Designing a minibinder against a phosphatidylglycerol/phosphatidylinositol transfer protein

The target is the phosphatidylglycerol/phosphatidylinositol transfer protein from Agaricales.

Target sequence: MNFLFVYTLATLFSVVFAQRAAIGFPNDGTSVTAGSKLLVEIDRGNSLSASQEVAIVIGLQSCPSSACAAPSDIMGSILYNGPFAPKLQANATFKPPHQNFTVTIPSTIAKGKAQLGVVHVSLIGAGQAPFLETFNITLNVV

Starting binder sequence: MSEKKLGIEQLIEALREAIKRALEIKKKKGFKVKYSDKEVDELLDEAEARMKNGESSAEIIEEVLEKVA

Co-folded model of the target and the binder:
Amino acid sequence: MNFLFVYTLATLFSVVFAQRAAIGFPNDGTSVTAGSKLLVEIDRGNSLSASQEVAIVIGLQSCPSSACAAPSDIMGSILYNGPFAPKLQANATFKPPHQNFTVTIPSTIAKGKAQLGVVHVSLIGAGQAPFLETFNITLNVV
Amino acid sequence: MSEKKLGIEQLIEALREAIKRALEIKKKKGFKVKYSDKEVDELLDEAEARMKNGESSAEIIEEVLEKVA
């Protein structure tokens, strides 16, 4: 292994990271009340490649007694499924571009550990190839 | 058991909507789109059956995305 290979690998990681979305709010471990509304912030950093946002899907999986399954296996109750149009907010320039979603926690959800899972779909590159990623946080349902 | 099957159904419905939206956006941008809405539905119905039969959801999703690219 030479040092040139290490430099190339590091730059690839930076580009991949810049193309990904993330949950900016709420924080991992946040308590939420069954039946209440929840603000979910989805952040999307600027991309160096041609990209087109397509969709965000937000799900809530109750998993109080076991490890939560990945969102690609189990989404749970679908809280949002629709377009994604993240914007840099002029009055919150310390935040990355994002979109806020107000979702409702199902009133029938079991108390305890739950996973807030997100599927993010975009079109990437000159060929506009579909790209899908998932990410999640854990919530505590009270 | 019903939780796992419901999870697969909900994932497939989310993908169906997202893929159809992706292809509609491609069409509006002037790209050729080789899958109709009906063909997307057929692809995802097959994917759902494979997932319910125990095949990896992550691998099937990747295959679907490659086919509709």

Every structure and binding outcome here is a computed prediction, with no measurement behind it.

What happens when the binder's Gln10, in the first helix, changes to Arg? Predicted binding is essentially unchanged. Both side chains hydrogen-bond to the backbone of target Gly76 and rest against Ile78, so the added charge seems to offer nothing new. The starting design remains the parent sequence.

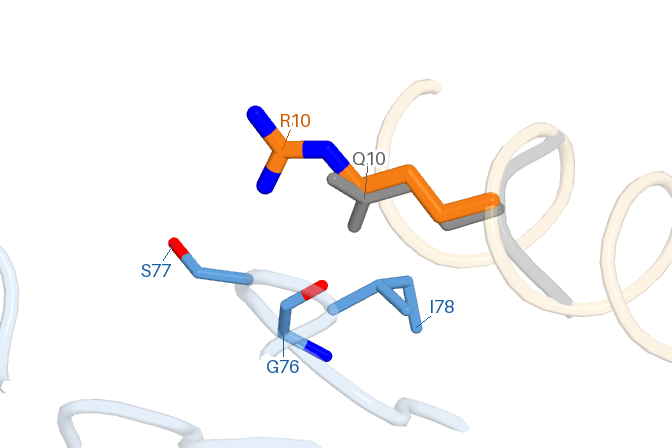
Gln10 to Arg near target Gly76, Ser77 and Ile78, with the old side chain gray, the new one orange and target residues blue. These views use one predicted model apiece and draw its polar contacts as dashes; some don't hold up in repeat predictions, and the text doesn't count them.

How does a variant fare with Arg21 to Ile in the first helix and Ala69 to Glu at the binder's end? It is predicted to bind worse and is dropped. Ile21 still meets target Val54 but cannot make arginine's hydrogen bond to that residue's backbone. Glu69 lies against target Ala129 and Pro130, and binder Lys26 gains a hydrogen bond to the backbone of target Gln128. Either change could be responsible.

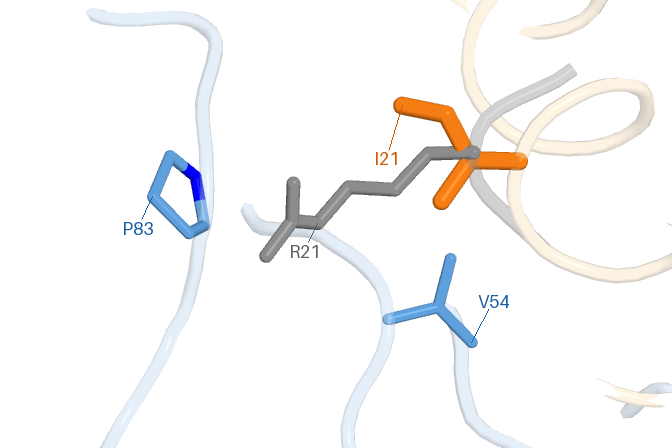
Arg21 to Ile beside target Val54 and Pro83.

What follows from Gln10 to Trp together with Ala22 to Leu? Predicted affinity decreases sharply, and the pair is discarded. In the parent sequence these first-helix residues contact target Gly76 and Ile78, and target Val54, respectively. The variant cannot be placed reliably on the target, so crowding by either larger side chain is only a guess.

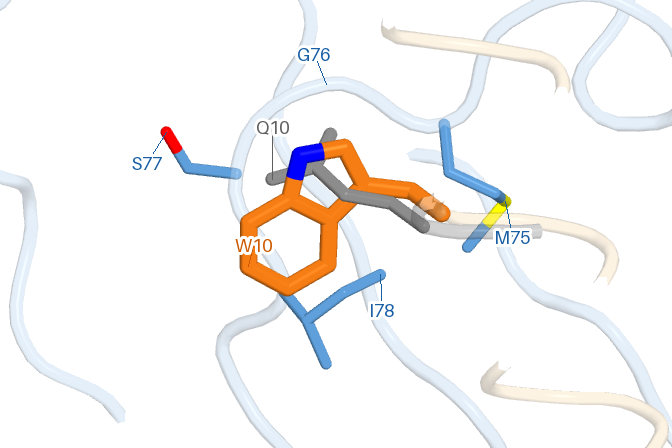
Gln10 to Trp near target Met75, Gly76, Ser77 and Ile78.

What does Ala18 to Tyr do, midway along the first helix? Predicted binding is greatly reduced, so alanine stays. Its methyl group sits against Val121 on a target strand, whereas the tyrosine variant yields no trustworthy complex. The helix probably lies too close to the target here to admit a ring.

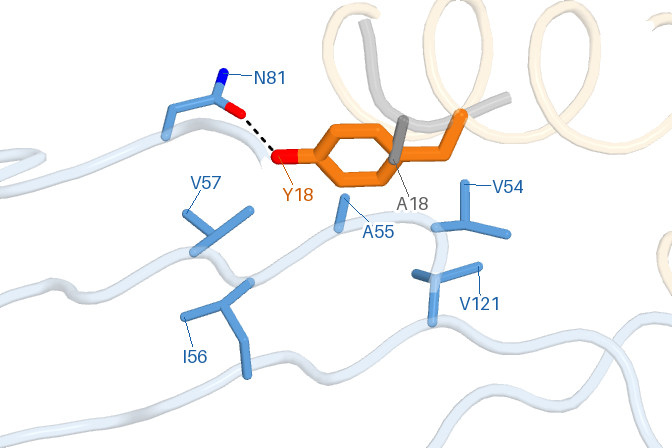
Ala18 to Tyr among target Val54, Ala55, Ile56, Val57, Asn81 and Val121.

What about Arg21 to Glu, paired with Ile61 to Val in the third helix? This variant is predicted to bind worse and is set aside. Glu21 touches target Val54 without the backbone hydrogen bond, while the shorter Val61 keeps target Leu132 but loses Ser72. Either loss might matter.

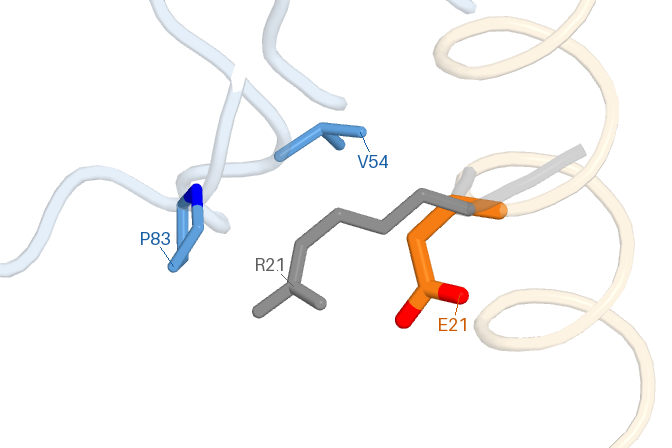
Arg21 to Glu beside target Val54 and Pro83.

How does the single change Arg21 to Asn turn out? Predicted affinity decreases, and arginine is retained. Asparagine only grazes target Val54 and makes no hydrogen bond to it. Although polar, it seems too short to stand in for arginine.

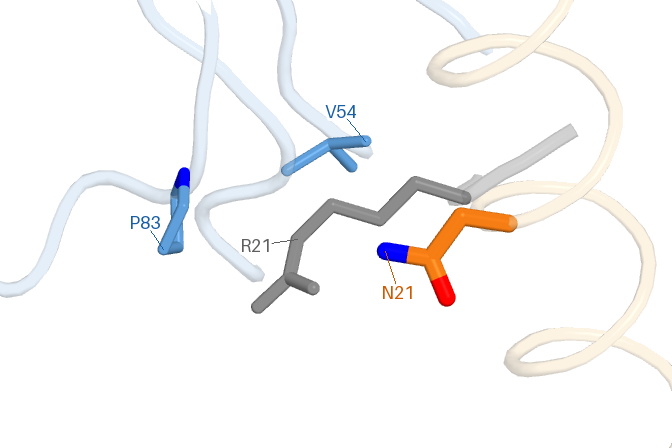
Arg21 to Asn beside target Val54 and Pro83.

What is the effect of Ala69 to Gly? Predicted binding is improved, and this variant becomes the parent sequence. Alanine only brushes target Pro130, and glycine is similarly faint against Gln128, Ala129 and Pro130. Binder Lys26 gains a hydrogen bond to the backbone of target Gln128. That may help, but the same bond appeared in the variant with Ile21 and Glu69, so it guarantees nothing.

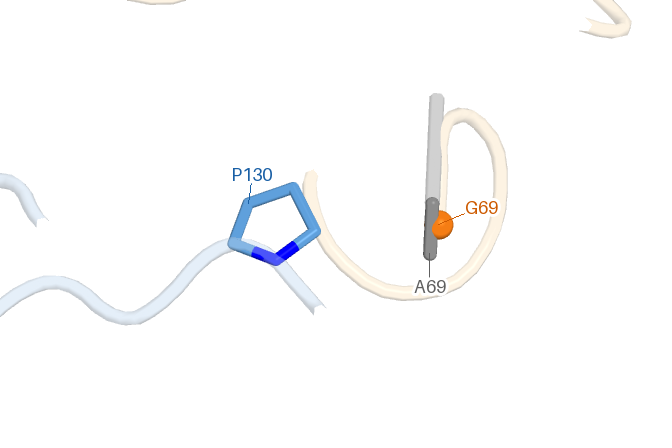
Ala69 to Gly near target Pro130.

Where does Phe31 to Trp, in a binder loop, lead? The variant is predicted to bind worse and is not kept. Both rings lie against target Ala126, Gly127 and Gln128. Elsewhere, binder Gln10 and Ser57 lose their hydrogen bonds to target Gly76 and Asp73, and binder Leu11 leaves target Ser72. The larger ring may shift the whole binder.

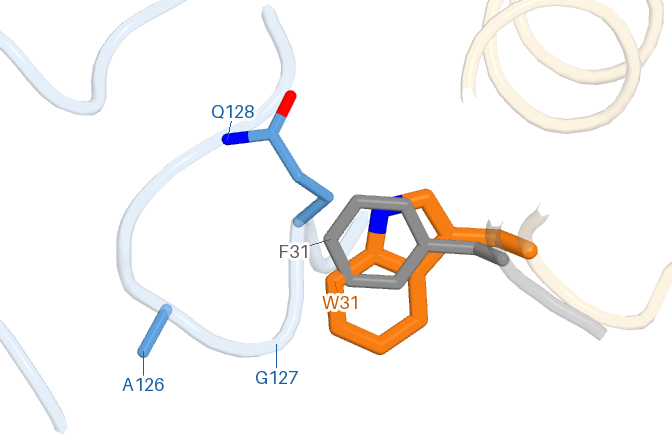
Phe31 to Trp beside target Ala126, Gly127 and Gln128.

What comes of Arg21 to Tyr? Predicted binding is reduced, so the parent sequence stands. Both residues contact target Val54, while binder Lys29 loses touch with target Gln52. Arg21 has no hydrogen bond to Val54 in this parent, so that bond cannot be its whole advantage. Its long, flexible shape may also count.

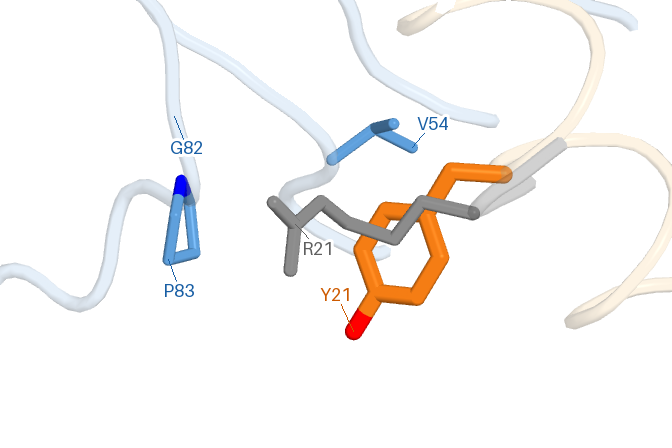
Arg21 to Tyr near target Val54, Gly82 and Pro83.

How do Arg21 to Leu and Ser57 to Glu, in the third helix, behave together? Predicted affinity decreases greatly, and neither is carried forward. Leu21 keeps the contact with target Val54. Ser57 hydrogen-bonds to target Asp73, whereas Glu57 puts a longer, negative side chain next to that negative residue. Repulsion or crowding is plausible, though Leu21 may share the cost.

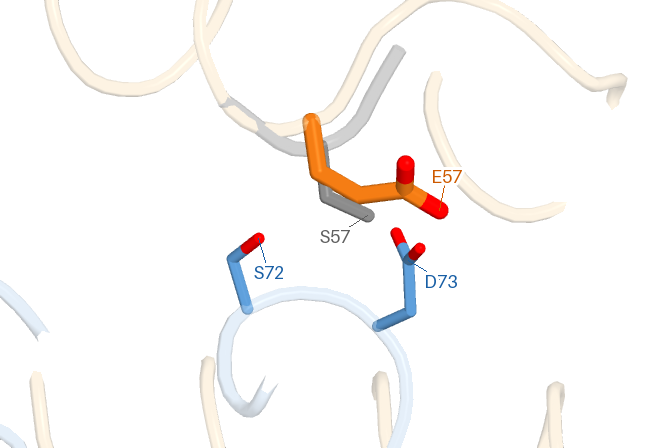
Ser57 to Glu beside target Ser72 and Asp73.

What happens with Leu15 to Ile in the first helix? The variant is predicted to bind better and becomes the parent sequence. Leucine hardly reaches target Leu132, but isoleucine settles against it, and binder Gln10 gains contact with target Gly76. The two side chains are equally large, so branching nearer the backbone probably gives a better fit.

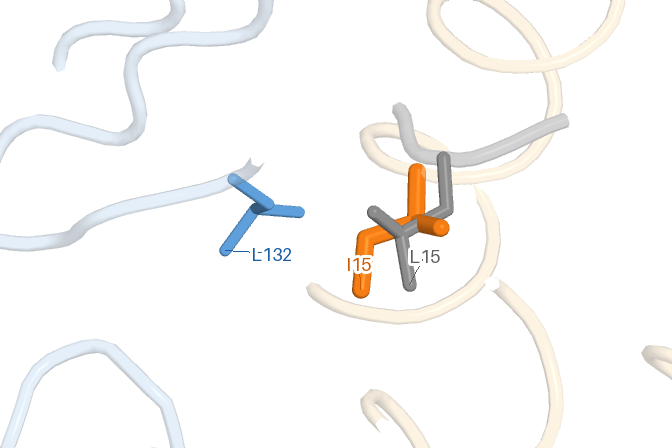
Leu15 to Ile beside target Leu132.

What does Gly69 to Val do? Predicted binding is about the same, and glycine stays. Valine makes firmer contact with target Pro130, but binder Phe31, Ser57 and Ile61 lose interactions with target Ala126, Asp73 and Leu132, respectively. The gain and losses may cancel.

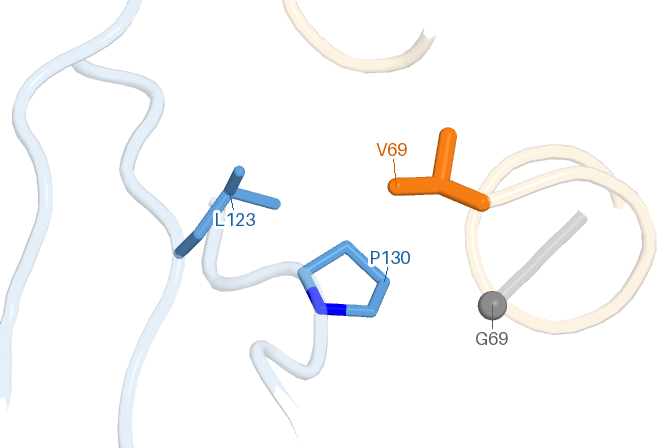
Gly69 to Val near target Leu123 and Pro130.

How does the first helix respond to Gly7 to Asn plus Gln10 to Ile? Predicted affinity increases greatly, making this the parent sequence. Gly7 only skims target Asp73 and Ile74, while Asn7 rests against Ile74. Ile10 trades the hydrogen bond to target Gly76 for hydrophobic contact with Ile78. Binder Lys29 loses target Gln52, and Ser57 loses its hydrogen bond to target Asp73. Closer packing against the target's isoleucines may outweigh these losses, but neither change can be credited alone.

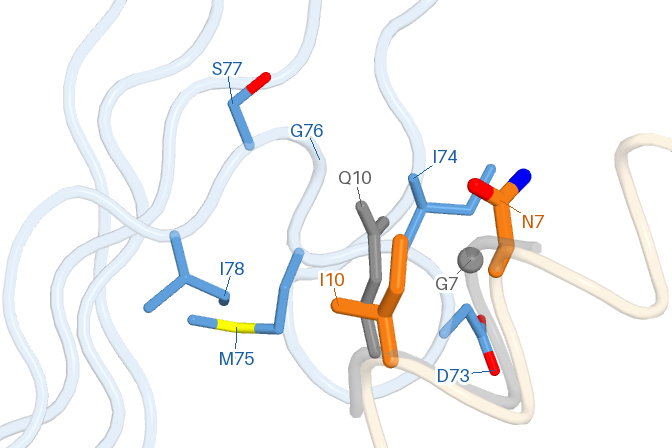
Gln10 to Ile and Gly7 to Asn beside the target stretch from Asp73 to Ile78.

What results from Ser57 to Arg? The variant is predicted to bind far worse and is dropped. Serine now only brushes target Ser72 and Asp73, whereas arginine forms a salt bridge with Asp73 and a hydrogen bond to its backbone. Binder Arg21 regains its hydrogen bond to target Val54 but leaves Gly82. These mostly attractive contacts do not explain the result. Taken with the Glu57 variant, it suggests that a long side chain fits poorly here, whatever its charge.

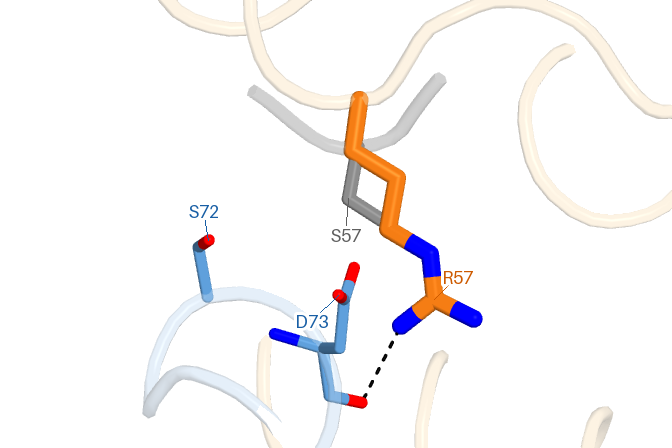
Ser57 to Arg beside target Ser72 and Asp73.

What about Glu17 to Lys with Ile25 to Thr, both in the first helix? Predicted binding is severely reduced, and the parent sequence is kept. Glu17 hydrogen-bonds to target Asn81, and Ile25 nestles among target Gln52, Val54 and Leu123. The variant has no dependable modelled position, so the cause could be the reversed charge, the smaller and more polar threonine, or both.

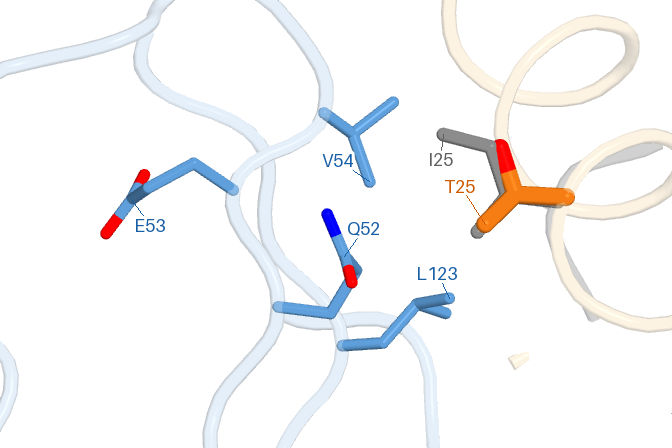
Ile25 to Thr near target Gln52, Glu53, Val54 and Leu123, with the variant laid onto the earlier design's pose.

How does Glu17 to Ser fare alone? Predicted affinity holds roughly steady, and glutamate remains. Serine also hydrogen-bonds to target Asn81, suggesting that a negative charge is unnecessary here. This does not establish whether lysine would be tolerated.

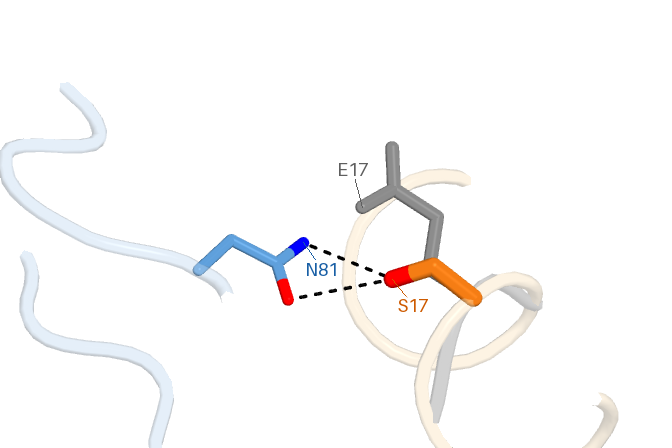
Glu17 to Ser beside target Asn81.

What is the outcome of Ala18 to Leu? It is predicted to bind worse, so alanine is retained. Leucine reaches target Ala55, Val57 and Val119 as well as Val121, and binder Leu11 gains target Asp73, but binder Ile61 loses target Leu132. As with tyrosine, the extra bulk probably disturbs how the helix sits, even though it touches more of the target.

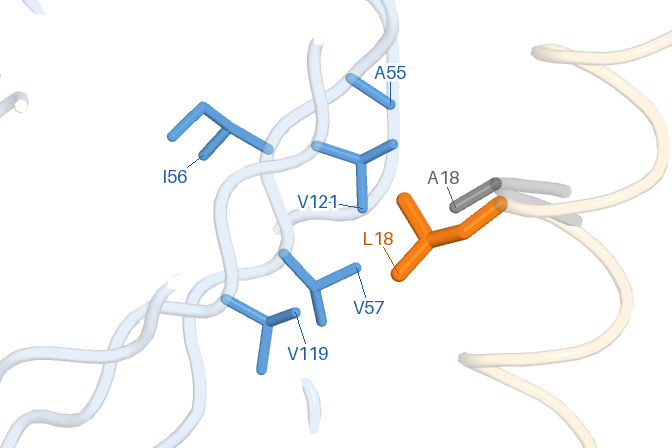
Ala18 to Leu among target Ala55, Ile56, Val57, Val119 and Val121.

The best design overall carries Gly7 to Asn, Gln10 to Ile, Leu15 to Ile and Ala69 to Gly. It has a confidently modelled interface and is predicted to bind far better than the starting design.

Final binder sequence: MSEKKLNIEILIEAIREAIKRALEIKKKKGFKVKYSDKEVDELLDEAEARMKNGESSAEIIEEVLEKVG

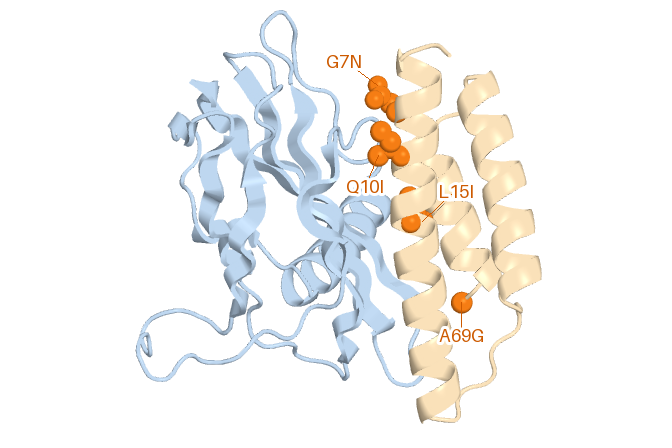
The whole final complex, with the target pale blue, the binder pale orange and side chains that differ from the start as orange spheres.

The predictions favor a binder whose first helix lies closely along the target's hydrophobic strand residues. Binder Ala14, Ala18 and Ala22 meet target Val57, Val121 and Val54, and a small side chain is clearly preferred at position 18. Asn7 and Ile10, favored as a pair, cover target Ile74 and Ile78. Ile25 supplies a hydrophobic side chain against target Val54 and Leu123, while Ile61 and Leu65 cover target Leu132, though none of these is tested alone. Position 15 favors isoleucine over leucine, even if its contact with Leu132 is not prominent in the final model.

Around that core, the predictions favor the long Arg21 against target Val54 and Gly82, and a hydrogen-bonding residue such as Glu or Ser at binder position 17 for target Asn81. Binder Lys26 and Lys29 hydrogen-bond to target Gln128, with Phe31 against the same loop. Position 57 appears to need a small residue such as serine, and position 69 does about equally well with glycine or valine. The changes to avoid, by these predictions, are replacing Arg21, enlarging Ala18 or Phe31, and putting a long charged side chain at position 57, even one that offers a salt bridge.